Side-chain swaps in a minibinder against a DUF2690 domain-containing protein

The target is a DUF2690 domain-containing protein from Actinomycetes.

Target sequence: MHTKRWIPGLAATAVLLTGGGTAFADTSTPPTVSTAHATTTAASCNGNNCNGRDPIQAGCSGDAVTQYTLGTSVGTLEHRYSRTCNASWARITNSRAGTWFYVQGCYNSYVQTYNVPPGYNNAYTNMIPGGGPTIRVGDLAGHGPC

Starting binder sequence: PPLELLLRLQRLLLQQDNQQLRNLLAAVEAAAAAGGAGAGQQPHQNPAAAAAAGNSPEAIREQRRWILEEMRTNTEEIREIEEELERRRRRQ

Predicted structure:
Amino acid sequence: MHTKRWIPGLAATAVLLTGGGTAFADTSTPPTVSTAHATTTAASCNGNNCNGRDPIQAGCSGDAVTQYTLGTSVGTLEHRYSRTCNASWARITNSRAGTWFYVQGCYNSYVQTYNVPPGYNNAYTNMIPGGGPTIRVGDLAGHGPC
Amino acid sequence: PPLELLLRLQRLLLQQDNQQLRNLLAAVEAAAAAGGAGAGQQPHQNPAAAAAAGNSPEAIREQRRWILEEMRTNTEEIREIEEELERRRRRQ
């Protein structure tokens, strides 16, 4: 009778993917440029050799999707995933300078951390390999499930 | 026995969370040993603006303290579960 906290650890997280999808009716679109000449940088890593690399510089951000979003008292975390690179990272928005946040694998030792820089209210970490429900993102106020 | 199964599953999840907290602590300690190298990882331009914030000794101490306290709470809950499982075993 003295187990104070018994949590299966699952559903509590809003695996609600939707980020963007729920928010805006604005169809104005991102401007983009179609471009253009394929403004994408070609992906330069896949899986394990993406570990520790910047997702934009490695060419992984162009096909990234948010696998889930989690609000905490210090920001909005997203688990970002690139299928081409088979790698994940954390992004935080609605935050403040100094906020520490991270991405890590649930069943291995991969971790990347970052702090929101001075003058910014958003940031993202470098990548770890893999995607799906075995990746969690977090900050000092909460984290996704494993 | 469904309750015993649920207690064993909760213990397993707490043990796994402690392992992930140890991995996170190792990353914090590696960043501290490298002199706050996270400053060099600014994904954008403005490296000078990014250099200072996240790698202060105070920030590292706060991160370490938070991780260790989460692990202590998990470990206390694991002990409570183990005590309850042992009480149930003695009744059998």

All structures and effects on binding described here are computed, and none has been measured.

1. The swap P43N, in a binder loop, leaves the ranking about where it was. Pro43 only grazes the target's Asp54, whereas Asn43 hydrogen-bonds to it through its own backbone, lies against target Tyr114 and Tyr124, and bonds to the Tyr124 backbone. Asparagine offers hydrogen-bond donors that proline lacks, but the added contacts bring no clear benefit. The starting design remains the template, meaning the best design so far, on which each step is built.

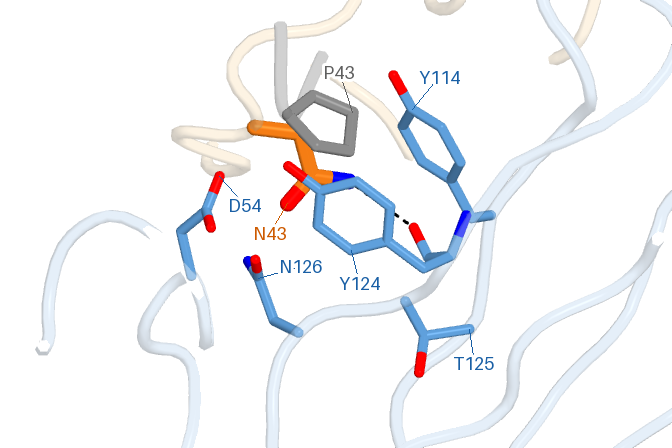
P43N beside target Asp54, Tyr114 and Tyr124, with the old side chain in gray, the new one in orange and target residues in blue. Here and below, any dashes link polar atoms that lie close in one sampled model; some don't hold up in repeat predictions, and the text doesn't count them.

2. A50M, in the binder's second helix, is predicted to bind about as tightly as the template and is not kept. Ala50 sits at the fringe of target Tyr114 and Pro117. The longer methionine only brushes Tyr114, and binder Gln41 loses its contact with that ring, so the extra length appears to find no pocket to fill.

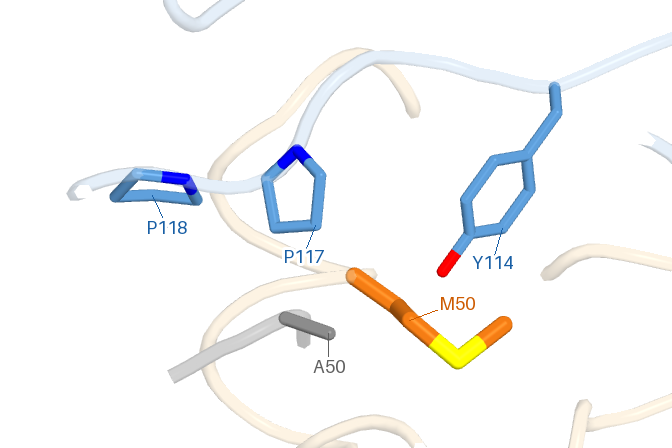
A50M with target Tyr114, Pro117 and Pro118.

3. This step combines L6A, L7K and Q20K in the binder's first helix, and the design ranks lower. Positions 6 and 7 have little contact with the target before or after. Lys20 gives up glutamine's hydrogen bond to the backbone of target Cys106, makes one to the backbone of Cys146, and stretches along Gln104, Arg136 and both cysteines. This puts its positive charge near that of Arg136. Repulsion is a plausible cost, though the other swaps may contribute.

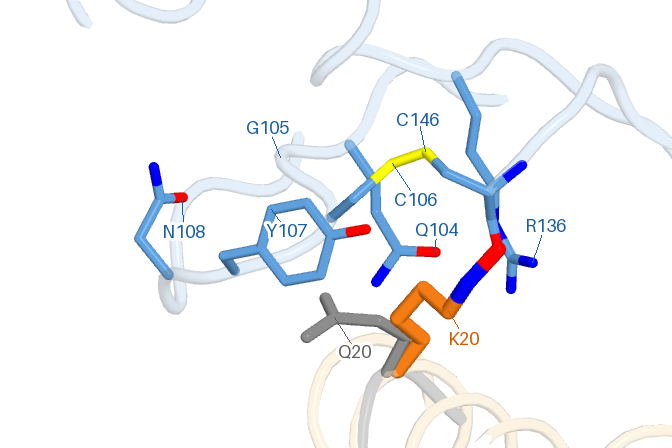
Q20K among target Gln104, Cys106, Arg136 and Cys146.

4. With Q20F in the first helix and E62I and R87Q in the third, the binder is predicted to bind far more weakly. Phe20 rests against target Cys106, Arg136 and Cys146 but cannot make glutamine's side-chain hydrogen bond, and binder Leu24 trades target Trp100 for Gln104. Ile62 loses a marginal contact with target Leu140, while position 87 stays off the interface. The rigid ring may disturb how the first helix sits, but this step cannot separate that from the other swaps.

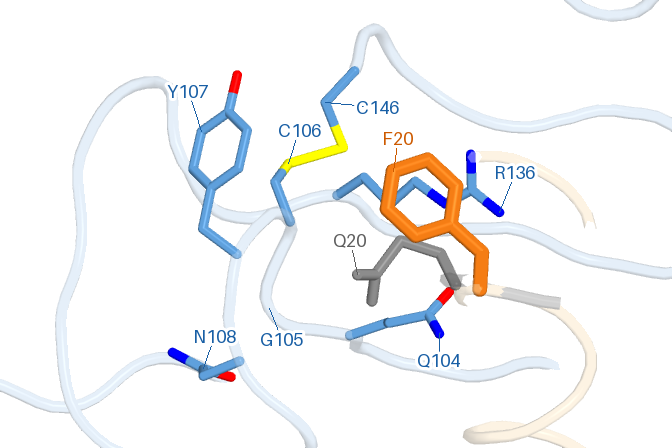
Q20F with target Gln104, Cys106, Arg136 and Cys146.

5. V28M, alone in the first helix, underperforms in silico. Both valine and methionine lie against the target's Trp100, so the contacts do not explain the loss. One possibility is that compact valine already fits the indole ring, and flexible methionine gives up more freedom of motion to do the same job.

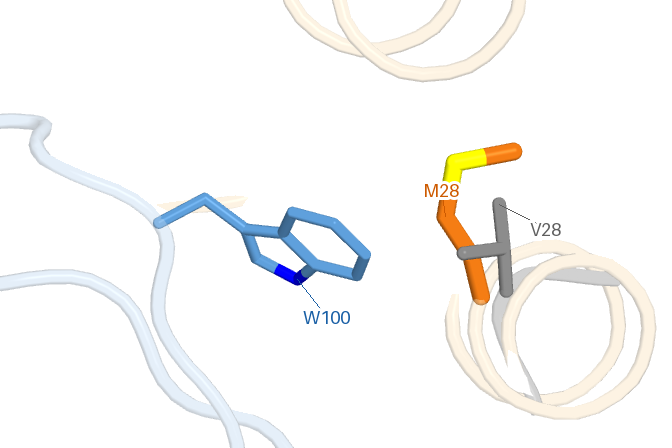
V28M next to target Trp100.

6. A53W, in the loop after the second helix, comes with E62I and Q63A in the third, and the set is computed to be strongly unfavorable. Trp53 extends alanine's contact with target Pro118 to Tyr114 and Pro117 and hydrogen-bonds to the Asn115 backbone. Ala63 still meets target Trp100, and position 62 remains at the edge of Leu140. The binder also shifts on the target, perhaps to accommodate the tryptophan. E62I is shared with step 4, but neither step isolates it.

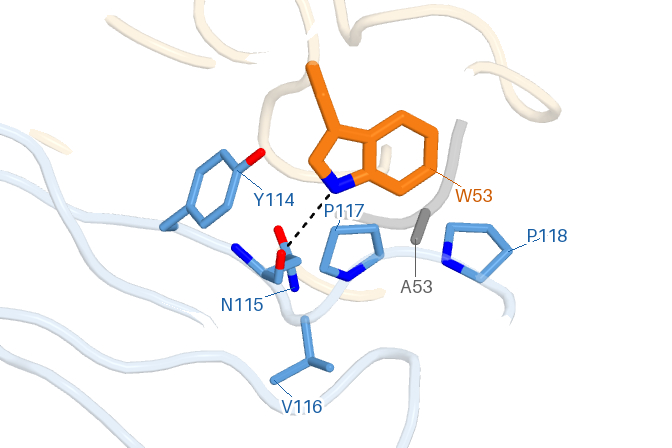
A53W with target Tyr114, Asn115, Pro117 and Pro118, the old binder laid onto the new pose.

7. The single swap A27G, in the first helix, ranks far lower. The methyl group of Ala27 sits against Val111 on a target strand, and glycine all but loses that contact. Glycine also tends to destabilize helices, so the large penalty may reflect both a gap in the interface and a less stable helix.

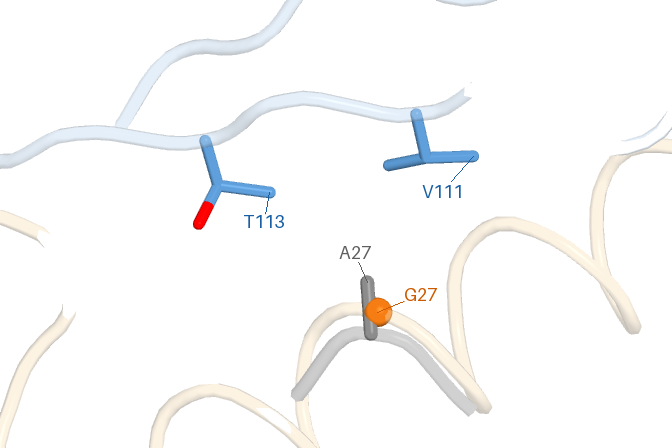
A27G opposite target Val111 and Thr113.

8. Q20L, by itself, is predicted to bind more tightly and becomes the template. Leu20 retains the hydrogen bond from its backbone to target Gln104 and loses the side-chain bond to Cys106. Its packing spreads from Cys106 to Gln104, Arg136 and Cys146. Leucine probably suits the nonpolar parts of these residues, covering them without lysine's charge or phenylalanine's bulk.

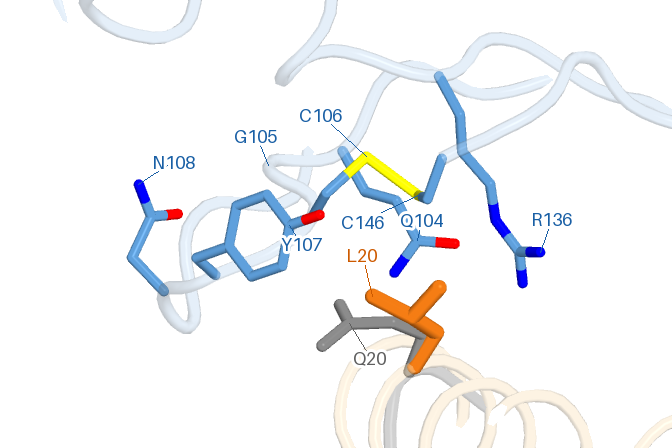
Q20L among target Gln104, Cys106, Arg136 and Cys146.

9. P43L in the loop, A52V in the second helix and Q63F in the third together underperform by a wide margin in silico. Beforehand, Pro43 skims target Asp54, Ala52 has no lasting contact, and Gln63 lies against Trp100. The altered binder cannot be placed reliably on the target, so there are no new contacts to interpret and no single swap to blame.

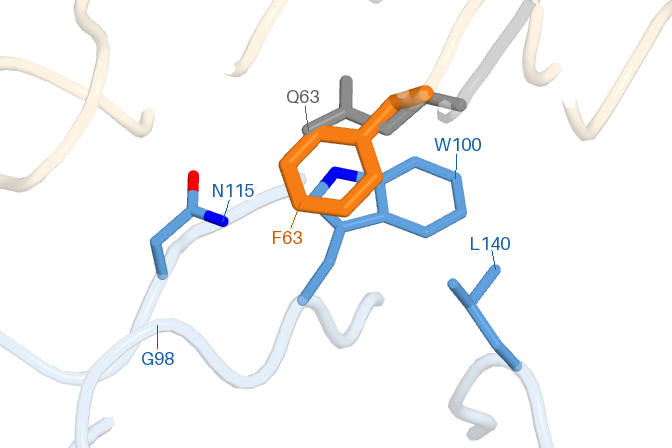
Q63F with target Trp100, Asn115 and Leu140.

10. Q63R, in the third helix, is computed to be roughly neutral, and the template stands. Arginine keeps the contact with target Trp100 and adds a hydrogen bond to Asn115. A longer polar side chain is tolerated here, but the new bond may do little more than replace bonds to water.

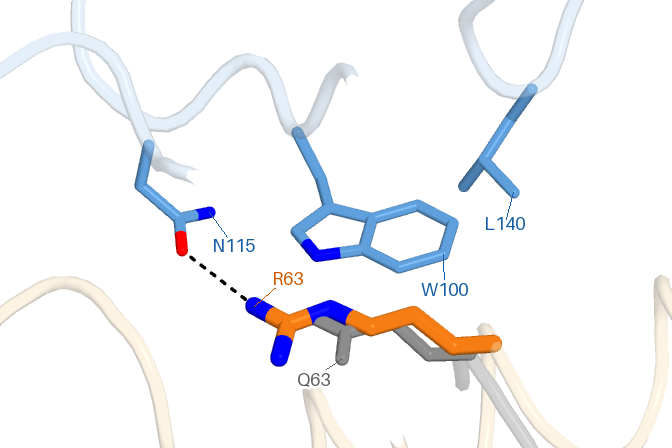
Q63R beside target Trp100, Asn115 and Leu140.

11. The combination of L24I in the first helix, H44V in the loop and E76Y in the third helix ranks lower. Ile24 keeps leucine's contacts with target Tyr102 and Gln104 and adds Trp100 and Val111. Positions 44 and 76 lose their faint contacts, and binder Trp66 loses its hydrogen bond to the backbone of target Leu140. Isoleucine's lower preference for helices or the removal of His44 could matter, but the causes cannot be separated.

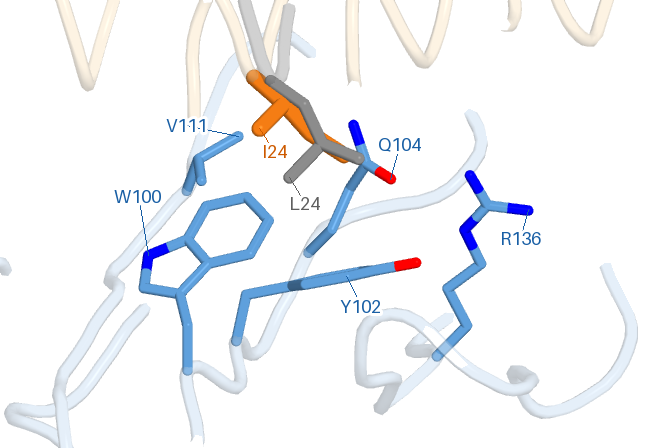
L24I with target Trp100, Tyr102, Gln104 and Val111.

12. E62Q, E70Y and E80K, all in the third helix, leave predicted binding essentially unchanged and are not carried forward. Gln62 meets target Leu140 as glutamate did, and Lys80 has no lasting contact. At position 70, a salt bridge to target Arg5 gives way to a hydrogen bond from tyrosine to His143. The salt bridge therefore seems replaceable, at least in this combination.

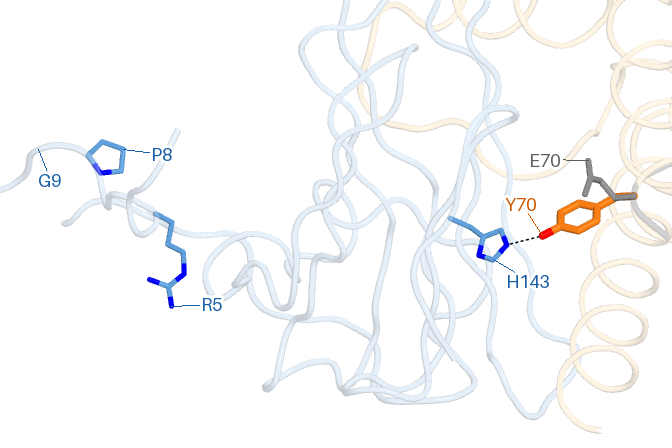
E70Y with target Arg5, Pro8 and His143.

13. A27V ranks level with the template, which keeps its alanine. Valine preserves the contact with target Val111, while the binder shifts, gaining contacts at His44 and losing others at Gln10 and Gln42. Read alongside step 7, this suggests that position 27 needs a small nonpolar side chain, and that a methyl group is enough.

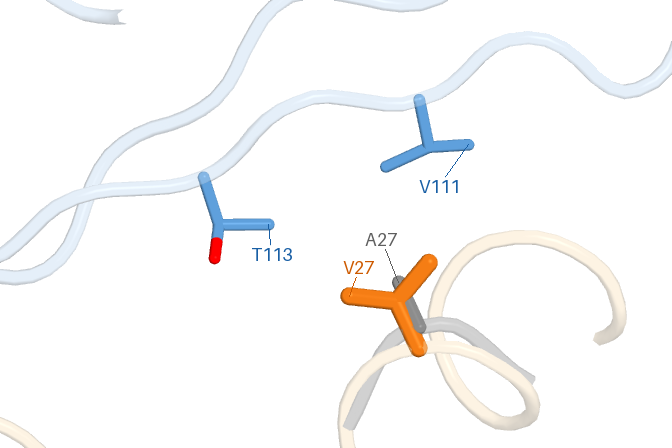
A27V opposite target Val111 and Thr113.

14. A52V, now alone, performs much like the template in silico and is set aside. Neither side chain at this second-helix position engages the target, although the binder's placement changes. This makes A52V an unlikely sole cause of the loss in step 9, and points toward P43L, Q63F or the combination.

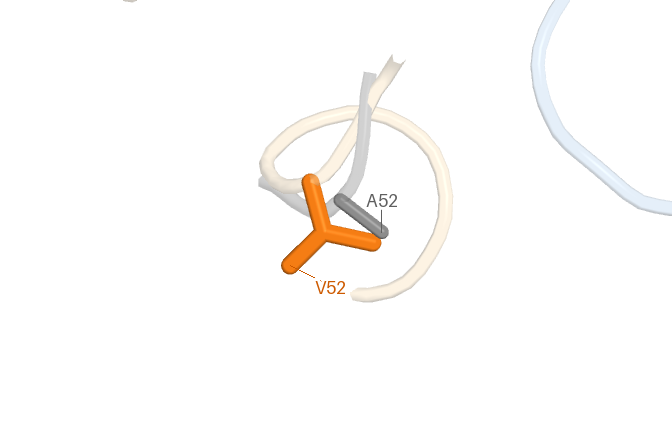
A52V, with no target residue near enough to be drawn.

15. L20A in the first helix, with W66V and T73E in the third, outperforms the template in silico, and all three swaps are carried forward. Ala20 loses leucine's packing but keeps the backbone hydrogen bond to target Gln104. Val66 still meets target Leu140, without tryptophan's hydrogen bond or its contact with Trp100, and Glu73 just reaches target His2. Elsewhere, binder Gln16 gains a bond to the backbone of target Cys106 and a contact with Tyr107, while binder His44 settles against Tyr114. Smaller side chains may let other parts of the binder sit better, but no one swap can take the credit.

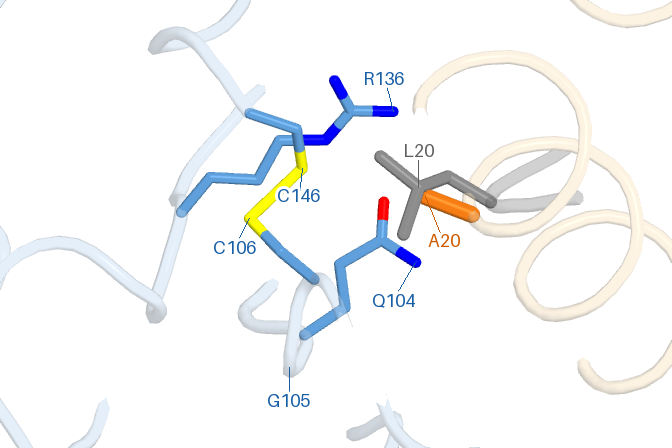
L20A with target Gln104, Cys106, Arg136 and Cys146.

16. Q16H, in the first helix, makes no appreciable difference to predicted binding and is not adopted. Histidine reproduces glutamine's hydrogen bond to the backbone of target Cys106 and its contact with Tyr107, so either polar side chain appears able to fill this role. Binder His44 loses its contact with target Tyr114 and its bond to Tyr124, with no evident net cost.

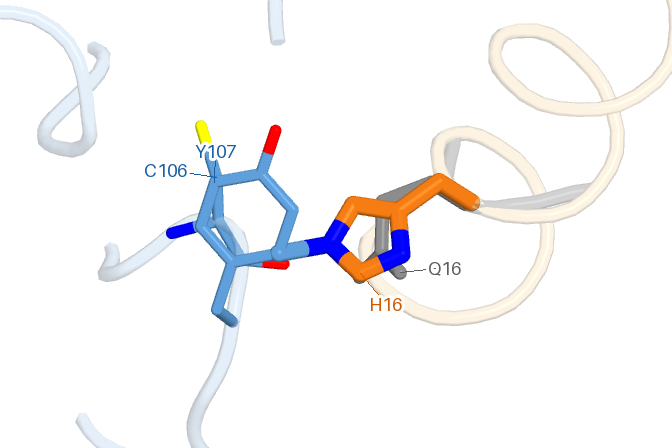
Q16H beside target Cys106 and Tyr107.

17. A20L, P47Q and Q63R, one in each helix, rank about even with the template, which is retained. Leu20 again lies against target Gln104, Cys106, Arg136 and Cys146. Position 47 stays clear of the target, and Arg63 meets Trp100 and Leu140 as glutamine did. The binder shifts, and its Gln16 and His44 lose contacts with target Tyr107, Tyr114 and Tyr124. These losses may offset leucine's packing, whose value could depend on the surrounding sequence.

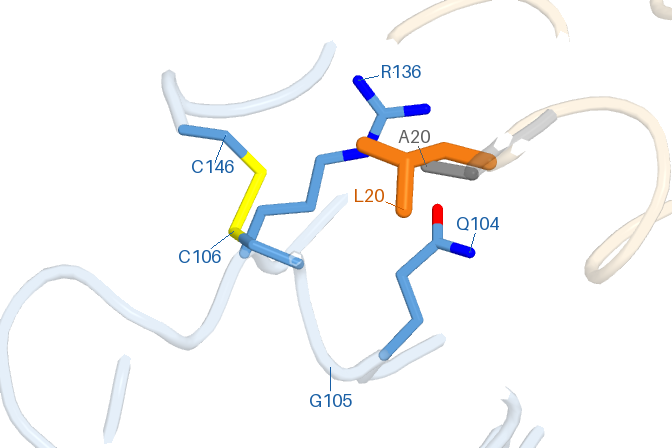
A20L among target Gln104, Cys106, Arg136 and Cys146.

The best design overall is the template from step 15. It differs from the start by Q20A, W66V and T73E, ranks far higher, and has a confidently predicted interface.

Final binder sequence: PPLELLLRLQRLLLQQDNQALRNLLAAVEAAAAAGGAGAGQQPHQNPAAAAAAGNSPEAIREQRRVILEEMRENTEEIREIEEELERRRRRQ

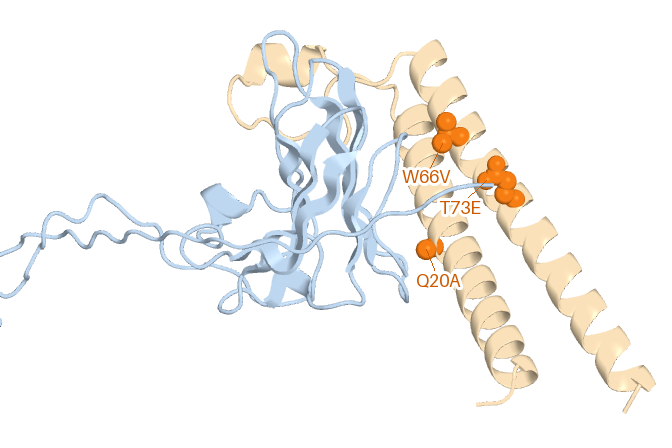
The whole final complex, with the target in pale blue, the binder in pale orange and the side chains that differ from the start as orange spheres.

The predictions favor a first helix that presents modest nonpolar side chains to the target's strands: Leu24 against Trp100 and Tyr102, alanine or valine at 27 against Val111, and Val28 against Trp100. Polar binder residues accompany them, with glutamine or histidine at 16 bonding to the backbone of target Cys106, Asp17 pairing with Arg136, and Asn23 bonding to the Asn108 backbone, although positions 17 and 23 were never varied. Binder position 20 bonds to target Gln104 through its backbone in every variant, and the higher-ranking designs carry leucine or alanine there.

In the third helix, the predictions favor glutamine or arginine at 63 against target Trp100. The best design also places Val66 against target Leu140 and Glu70 against His143. Between these helices, binder His44, Ala49, Ala50 and Ala53 cover the target patch formed by Tyr114, Pro118 and Tyr124, where no swap tried brings a predicted gain.

The clearest things to avoid are glycine at binder position 27 and methionine at 28, each computed to be unfavorable alone. Lysine or phenylalanine at 20, tryptophan at 53, isoleucine at 62 and alanine or phenylalanine at 63 are suspect, but appear only alongside other swaps. On this target, a larger side chain with more contacts is no assurance of tighter predicted binding.